# Side-chain replacements in an antibody against the protease inhibitor Inh

The protease inhibitor Inh of *Paraburkholderia tuberum* presents a chemically mixed site, where acidic and basic side chains lie among aromatic rings and loop backbone. A binder must displace water from these groups and repay the cost with well-placed partners. All structures and outcomes here are computed, so each verdict reflects a predicted complex and not an experiment.

Target sequence, possibly a single domain: MLKPLCPALIIYLIATTCSATGITATPSSFNGKWTVTDVVGYSDVSGGIPEAKRLLGKVLSISTGQIEFAGDRCRPHGGFNVRTVNTAPKLKDYYGINLEDTGLPPKTLLLDSDNCAAVFRMDAHRVEFGWNGVIVRAVKP

Starting antibody variable domains: VH: EVQLQQSGPELEKPGASVKISCMASGYTFTNYFMNWVKQSNGKSLEWIGNIYPRTGKTRYNQKFKDKATLTVDKSSSTAYMQLKSLTSEDSAVYYCARMGSQRQALNNDFYWGQGTSVTVSS VL: DIVMTQSPATLSVTPGDRVSLSCRASQSIDDSLHWYQQKSHESPRLLIKYASQSVIPSRFSGSGSGSDFTLSINSVEPEDVGVYYCQNTFVSPYTFGSGTKLEIK

The two are predicted to dock like this:
Amino acid sequence: MLKPLCPALIIYLIATTCSATGITATPSSFNGKWTVTDVVGYSDVSGGIPEAKRLLGKVLSISTGQIEFAGDRCRPHGGFNVRTVNTAPKLKDYYGINLEDTGLPPKTLLLDSDNCAAVFRMDAHRVEFGWNGVIVRAVKP
Amino acid sequence: EVQLQQSGPELEKPGASVKISCMASGYTFTNYFMNWVKQSNGKSLEWIGNIYPRTGKTRYNQKFKDKATLTVDKSSSTAYMQLKSLTSEDSAVYYCARMGSQRQALNNDFYWGQGTSVTVSS
Amino acid sequence: DIVMTQSPATLSVTPGDRVSLSCRASQSIDDSLHWYQQKSHESPRLLIKYASQSVIPSRFSGSGSGSDFTLSINSVEPEDVGVYYCQNTFVSPYTFGSGTKLEIK
Repeated sequence: MLKPLCPALIIYLIATTCSATGITATPSSFNGKWTVTDVVGYSDVSGGIPEAKRLLGKVLSISTGQIEFAGDRCRPHGGFNVRTVNTAPKLKDYYGINLEDTGLPPKTLLLDSDNCAAVFRMDAHRVEFGWNGVIVRAVKP
Repeated sequence: EVQLQQSGPELEKPGASVKISCMASGYTFTNYFMNWVKQSNGKSLEWIGNIYPRTGKTRYNQKFKDKATLTVDKSSSTAYMQLKSLTSEDSAVYYCARMGSQRQALNNDFYWGQGTSVTVSS
Repeated sequence: DIVMTQSPATLSVTPGDRVSLSCRASQSIDDSLHWYQQKSHESPRLLIKYASQSVIPSRFSGSGSGSDFTLSINSVEPEDVGVYYCQNTFVSPYTFGSGTKLEIK
């Protein structure tokens, strides 16, 4: 039986889009309800601790055609995509924060679209995103 | 439909002040930065600054920090830019614009107002 | 401040030509570069955001990252006459290039 070598090689070839985290690099891997559990950063326009407390427990909902958070909704033009990015420059560009404060890997998957908010993948169960000058971590069991 | 509707043309004398308005509709005004841009002689574009309507917090291009003042009225979904101590160098078209919000809200579409012409003549 | 240098200042072309417009940033801005078209007496119109993300399915495409960026038009049409601007949004101030004027011969 060629099970050990052939299945492993086939799996590697099929999973060519996998990131360093082992998560499939497709938009559907972000689908679900992600509950905000932590604040990981602030921009210079944030409301600080009171604004951050308002976000804890709120749910980021991602589905094939839509992203929702805090009563706001966005439907992407042309759908979502996932790409691998260098995390540090993206965090500096988007939020003005340093990578080491976030716990994100040096390269990560980014859920992106033409017109909707981006979502950074931390690992199989956690994402990070910005809202109103607060950068948060959300968890999907 | 998102719209940014700016106030009409202004003709002013040197030394005066002018206040330009930008009324937003079709989206949640407090969730997005409002940017202001100057265009001189139909060519150079210069970013003046922006304001975050939820907090009123502003950022200014250092060149304009003593010239422009950005404010908002959240109840009318209107952004304002006041230009003081007008000179002929302030004659330009001024735009309000939403510029992708730097991933701080769910919708990153760009929208521009129609522009407001300011003419300063003596 | 990040300086955005566009070249050429004027580009005269024949309909059907494939053309490229250059934008160079004075330091790396990753992919935080946007391309606008402005026709006479109109507001700037976004064509490309984040270096390569087309806003309008069209003959326009963008490429580059870091400090060197290109807007390509694969077949110029008379309606493409106007001025094309690049803009940095990596850090404030969000500076613009001086523009490339596209003309028909």

Residues are numbered sequentially along each chain, not by an antibody convention. Each trial modifies the working design, the best so far, and is compared with it.

## Heavy-chain tyrosine 32 to tryptophan

Replacing heavy-chain tyrosine 32 with tryptophan comes out behind in the prediction. Tyr32, in the first heavy-chain loop, has no stable contact with the target, and the variant cannot be placed reliably. The contacts do not explain the loss, although the larger ring may disturb neighbouring loops. Tyrosine stays.

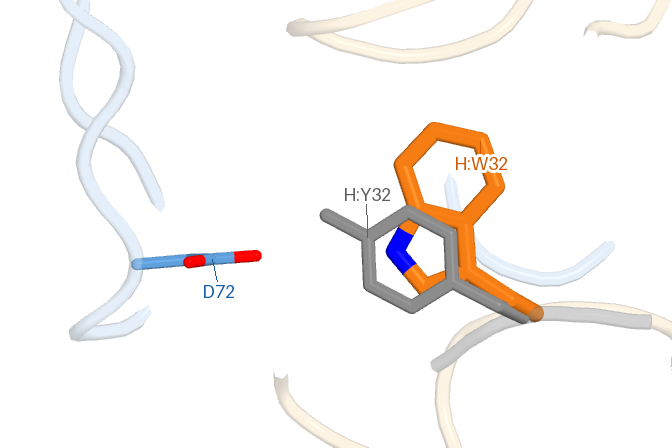
Heavy-chain tyrosine 32 to tryptophan, overlaid on the earlier pose near target Asp72, with the old side chain gray, the new one orange and the target blue. In every panel, a dashed line is a polar contact in that particular model; the text follows the consensus of the predictions, so the two can differ.

## Heavy-chain alanine 105 to arginine

With heavy-chain alanine 105 changed to arginine, the modelled interaction gets much stronger. This position lies in the third heavy-chain loop, where alanine only grazes target Ala117 and Trp131. Arginine lies against target Tyr94, forms a salt bridge with Asp112 and hydrogen-bonds to the backbone of Ser113.

These gains apparently outweigh the nearby positive charge of target Arg83 and some lost contacts at heavy-chain Asn31 and Leu106. The variant becomes the working design.

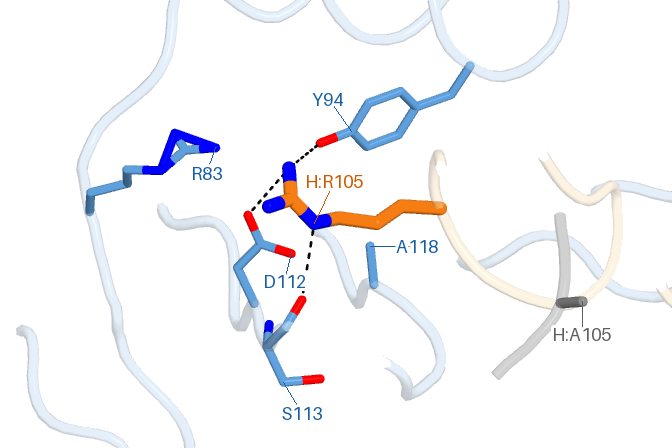
Heavy-chain alanine 105 to arginine, shown in the new pose with target Arg83, Tyr94, Asp112 and Ser113.

## Heavy-chain tyrosine 52 and arginine 103 to leucine, light-chain aspartate 30 to alanine

Changing heavy-chain tyrosine 52 and arginine 103 to leucine, together with light-chain aspartate 30 to alanine, is predicted to destabilize the complex greatly. In the working design, heavy-chain Tyr52 touches target Val45 and hydrogen-bonds to Asn132, while heavy-chain Arg103 pairs with target Asp72 beside Trp131. Light-chain Asp30 forms a salt bridge with target Lys90.

None of the new side chains can supply these polar interactions, and no dependable pose emerges. The loss cannot be assigned to one replacement, and all are discarded.

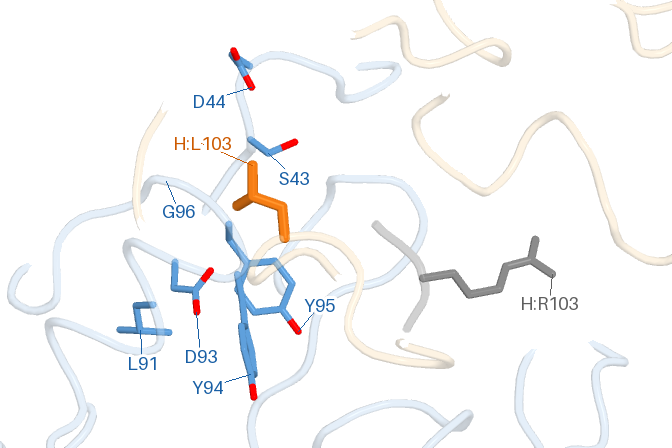
Heavy-chain arginine 103 to leucine, overlaid on the earlier pose near target Asp44, Asp93, Tyr94 and Tyr95.

## Light-chain valine 91 to lysine

The design with light-chain valine 91 changed to lysine is predicted to bind far worse. Val91, in the third light-chain loop, rests against target Lys92, whose long hydrocarbon stem can suit a nonpolar neighbour. Lysine would bring like charges together, a plausible cause, though the variant's placement is too uncertain to confirm it. Valine is retained.

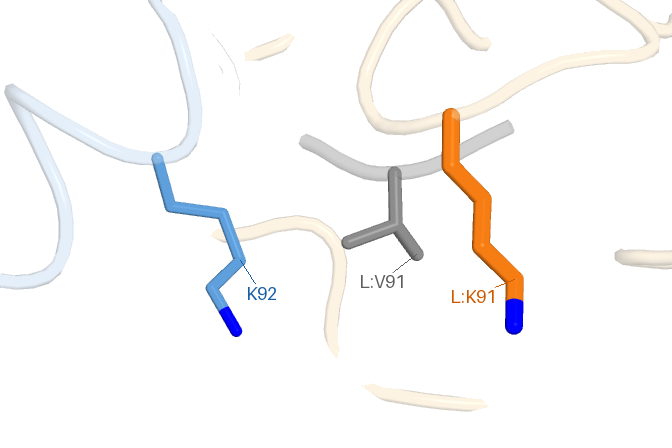
Light-chain valine 91 to lysine beside target Lys92.

## Heavy-chain arginine 105 to lysine

Exchanging heavy-chain arginine 105 for lysine leaves the design far behind in the prediction. Arginine engages target Tyr94, Asp112 and Ser113, whereas lysine yields no trustworthy model of the complex. Since both are positive, charge alone seems insufficient. Arginine's flat guanidinium group reaches farther and donates hydrogen bonds in more directions, which may be what this site needs. Arg105 remains.

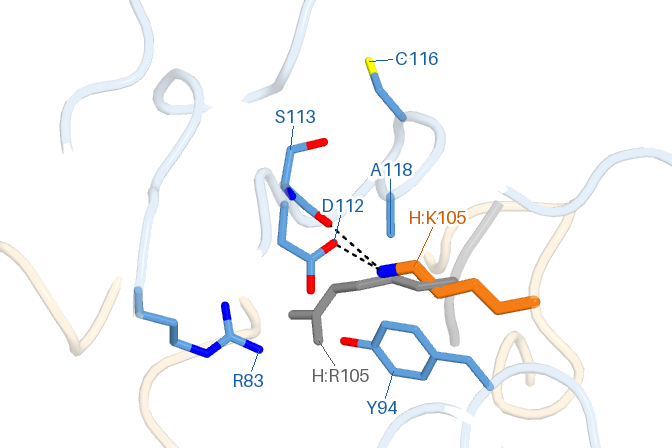
Heavy-chain arginine 105 to lysine among target Arg83, Tyr94, Asp112 and Ser113.

## Heavy-chain asparagine 108 to serine, light-chain serine 52 to asparagine and glutamine 53 to proline

Together, heavy-chain asparagine 108 to serine, light-chain serine 52 to asparagine and light-chain glutamine 53 to proline are predicted to stabilize the complex greatly. The changed residues themselves do little at the interface. Heavy-chain Asn108 lies against target Asp114 and shares a backbone hydrogen bond with it, while serine only brushes it. Neither new residue in the second light-chain loop holds a contact, and Gln53 had merely skimmed target Arg83.

The gains appear elsewhere. Heavy-chain Gln104 adds a backbone hydrogen bond with target Gly133, and heavy-chain Leu106 and Asn107 settle against target Ala117 and Asn115, respectively. The third heavy-chain loop may therefore seat better, but no single replacement can be credited.

All three are carried forward. In this working design, heavy-chain Arg105 is modelled against target Asp72 and Trp131, while heavy-chain Arg103 takes Tyr94 and Asp112.

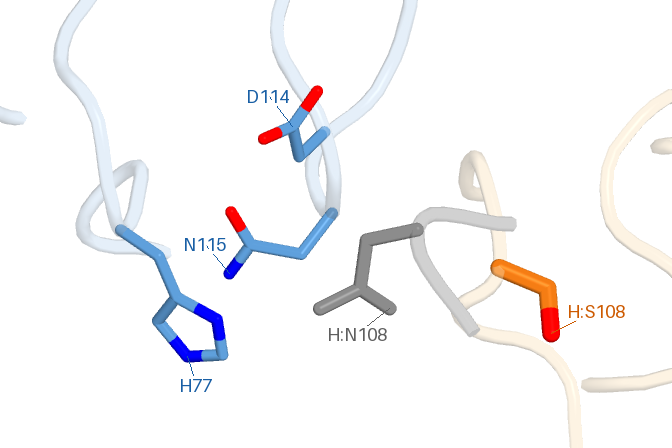
Heavy-chain asparagine 108 to serine near target His77, Asp114 and Asn115.

## Heavy-chain tyrosine 52 to phenylalanine and threonine 55 to serine, light-chain phenylalanine 90 to tyrosine

The modelled interaction gets weaker when heavy-chain tyrosine 52 becomes phenylalanine, heavy-chain threonine 55 becomes serine and light-chain phenylalanine 90 becomes tyrosine. Heavy-chain Ser55 preserves the hydrogen bond to the backbone of target Val45, and light-chain Tyr90 still covers target Pro89 and Lys92.

Heavy-chain Phe52 keeps its packing but, lacking a hydroxyl, loses the hydrogen bond to target Asn132. That is a plausible cause, though it is not isolated, and heavy-chain Leu106 also loses its packing against target Ala117. The set is dropped.

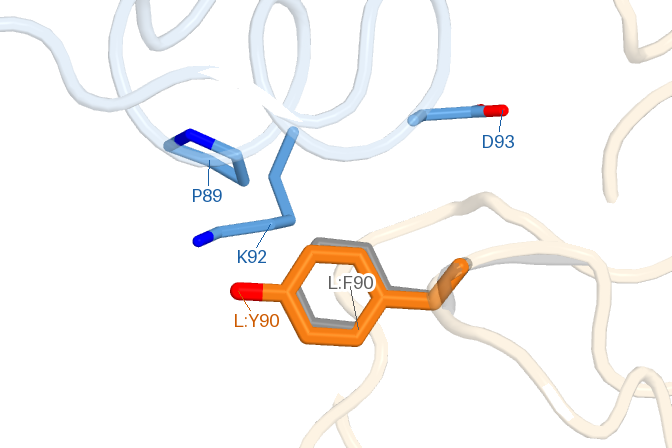
Light-chain phenylalanine 90 to tyrosine beside target Pro89, Lys92 and Asp93.

## Heavy-chain serine 108 to arginine

Heavy-chain serine 108 to arginine is predicted to bind much worse. Where serine hardly reaches target Asp114, arginine forms a salt bridge with it. However, the antibody shifts: heavy-chain Arg103 loses its hydrogen bond to target Tyr94, and heavy-chain Gln104 loses its hold on target Ser43 and Val45. Accommodating the long side chain seems to cost more than the ion pair returns, so serine stays.

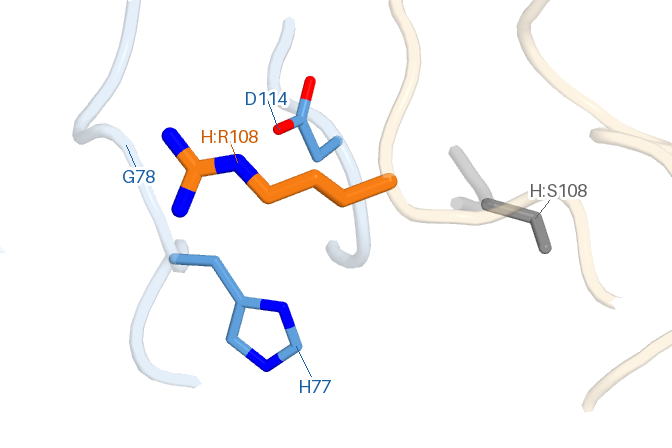
Heavy-chain serine 108 to arginine, shown in the new pose with target His77, Gly78 and Asp114.

## Heavy-chain arginine 54 to asparagine, arginine 105 to glutamate and leucine 106 to phenylalanine

A heavy chain combining arginine 54 to asparagine, arginine 105 to glutamate and leucine 106 to phenylalanine falls far behind in the prediction. Asn54 gives up arginine's contact with target Asn132. Glu105 loses the salt bridge to target Asp72, which it would tend to repel, and the packing against Trp131.

Phe106 spreads beyond leucine's partners, target Cys116 and Ala117, to reach Ile67, Phe69, Trp131 and their neighbours. This broader contact does not rescue the combination. The charge reversal is a likely contributor, but the individual effects are unresolved, and none is kept.

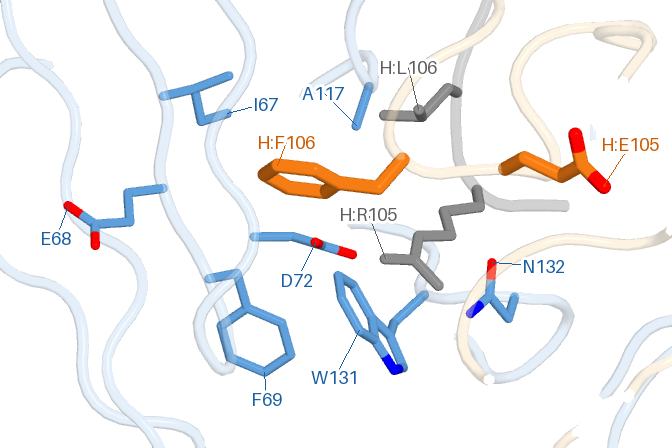
Heavy-chain leucine 106 to phenylalanine and arginine 105 to glutamate among target Ile67, Phe69, Asp72, Ala117 and Trp131.

## Heavy-chain asparagine 107 to serine

Shortening heavy-chain asparagine 107 to serine is predicted to destabilize the complex. Asn107 follows a target loop closely, lying against Asp114 and Asn115 and hydrogen-bonding to the backbone of Ser113 and Cys116. Serine retains only a glancing contact with Asp114, probably because its hydroxyl cannot match the amide's reach and geometry. Asparagine is kept.

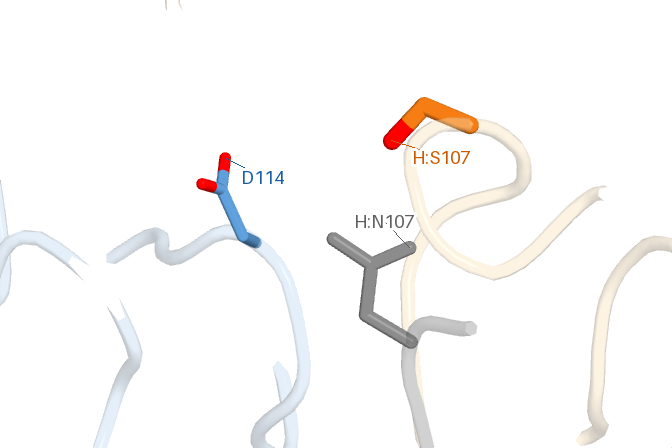
Heavy-chain asparagine 107 to serine, shown in the new pose beside target Asp114.

## Heavy-chain asparagine 107 to tyrosine

When heavy-chain asparagine 107 becomes tyrosine, the modelled interaction gets much weaker. Tyrosine also forfeits the hydrogen bonds to the target loop and scarcely meets Asp114. The antibody moves, and heavy-chain Arg103 parts from target Tyr94 and Asp112, despite new contacts at heavy-chain Gln102. With both smaller and larger residues behind, asparagine's particular fit appears to matter, and it remains.

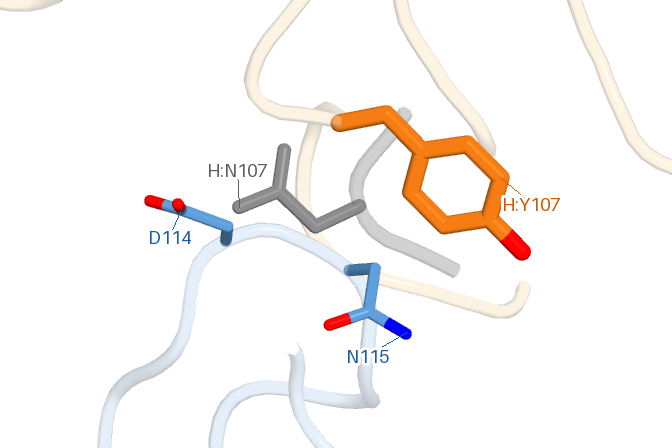
Heavy-chain asparagine 107 to tyrosine, shown in the new pose with target Asp114 and Asn115.

## Heavy-chain serine 101 to alanine

The prediction puts heavy-chain serine 101 to alanine far behind. Serine makes only marginal contact with target Asp93 and Tyr94, yet without its hydroxyl the model finds no reliable binding position. These contacts cannot account for so large an effect; the hydroxyl may help shape the third heavy-chain loop. Serine is retained.

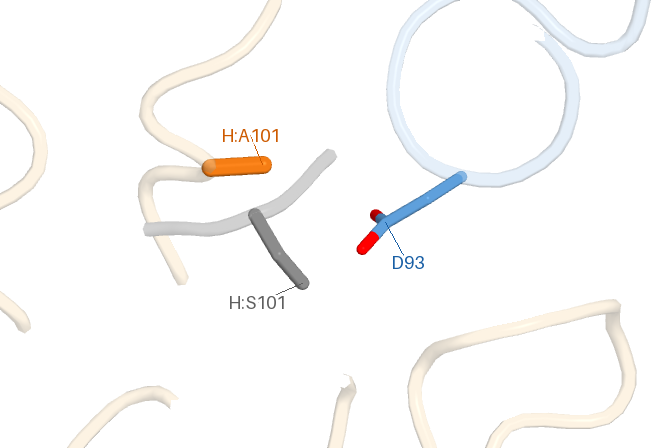
Heavy-chain serine 101 to alanine, overlaid on the earlier pose near target Asp93.

## Heavy-chain arginine 59 to leucine

Replacing heavy-chain arginine 59 with leucine is predicted to weaken binding sharply. Arg59, in the second heavy-chain loop, lies against target Asp44 and forms a salt bridge with it. The leucine variant has no well-defined pose, plausibly because a shorter, nonpolar side chain leaves that carboxylate without its partner. The working design is unchanged.

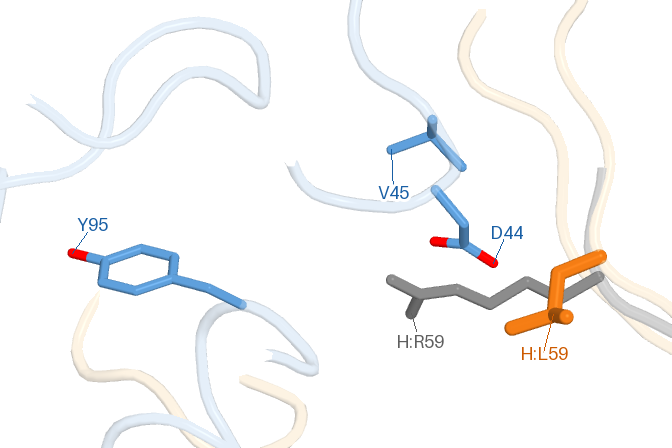
Heavy-chain arginine 59 to leucine, overlaid on the earlier pose near target Asp44, Val45 and Tyr95.

## Heavy-chain arginine 59 to lysine and arginine 105 to phenylalanine, light-chain tyrosine 50 to threonine

Heavy-chain arginine 59 to lysine, heavy-chain arginine 105 to phenylalanine and light-chain tyrosine 50 to threonine are jointly predicted to bind far worse. Heavy-chain Lys59 keeps the charge but not the salt bridge to target Asp44. Heavy-chain Phe105 leaves target Asp72 and Trp131 for Asn132, and light-chain Thr50 loses tyrosine's hydrogen bond to target Asp93.

The antibody shifts, and new interactions, including a salt bridge from heavy-chain Arg54 to target Glu51, do not compensate. Any of the replacements could contribute, and none is adopted.

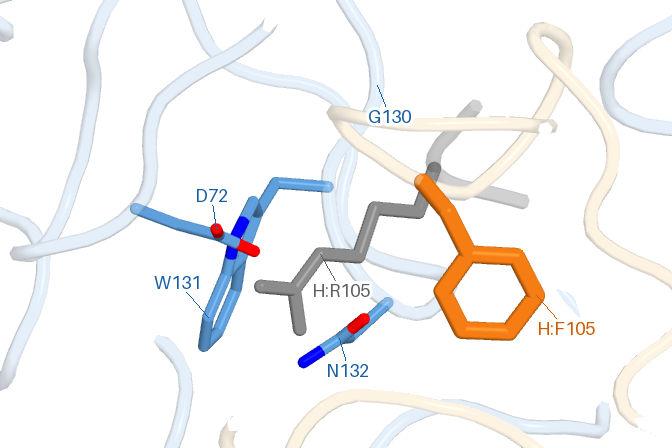
Heavy-chain arginine 105 to phenylalanine near target Asp72, Gly130, Trp131 and Asn132.

## The resulting design

The best design overall carries heavy-chain Arg105 and Ser108 with light-chain Asn52 and Pro53. It comes out far ahead of the starting antibody in the prediction, with a confidently modelled interface.

Final sequences: VH: EVQLQQSGPELEKPGASVKISCMASGYTFTNYFMNWVKQSNGKSLEWIGNIYPRTGKTRYNQKFKDKATLTVDKSSSTAYMQLKSLTSEDSAVYYCARMGSQRQRLNSDFYWGQGTSVTVSS VL: DIVMTQSPATLSVTPGDRVSLSCRASQSIDDSLHWYQQKSHESPRLLIKYANPSVIPSRFSGSGSGSDFTLSINSVEPEDVGVYYCQNTFVSPYTFGSGTKLEIK

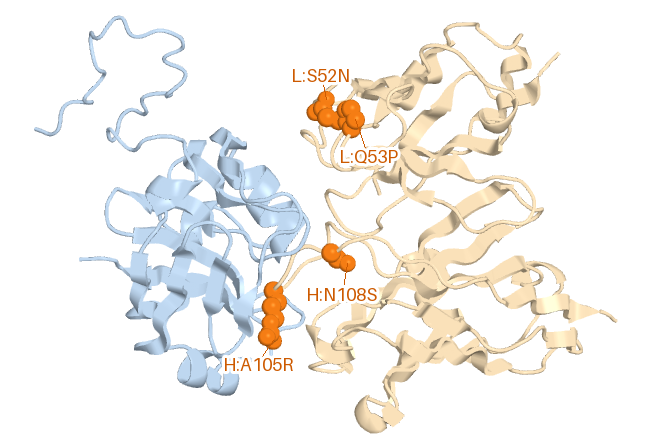
The whole final complex, with the target pale blue, the antibody pale orange and side chains that differ from the start as orange spheres.

## What the target asks of a binder

The predictions favor arginine opposite the target's aspartates: heavy-chain Arg59 at Asp44, Arg103 at Asp112 and Arg105 at Asp72. The evidence is firmest at position 105, where arginine outperforms both alanine and lysine, although its modelled partners vary between designs.

They also favor polar groups fitted to the target's loops. Heavy-chain Asn107 follows target Ser113 to Cys116, and heavy-chain Gln104 and Tyr52 bond to target Asn132, though neither of those two is tested alone. Heavy-chain position 101 prefers serine to alanine, and position 108 serine to arginine. On the light chain, Tyr50 hydrogen-bonds to target Asp93, while nonpolar Phe90 and Val91 rest against target Lys92.

The predictions disfavor a positive charge facing target Lys92, removal of the aspartates' partners, and added bulk at heavy-chain positions 32, 107 and 108. Even a new salt bridge can accompany a weaker modelled complex when established contacts are displaced.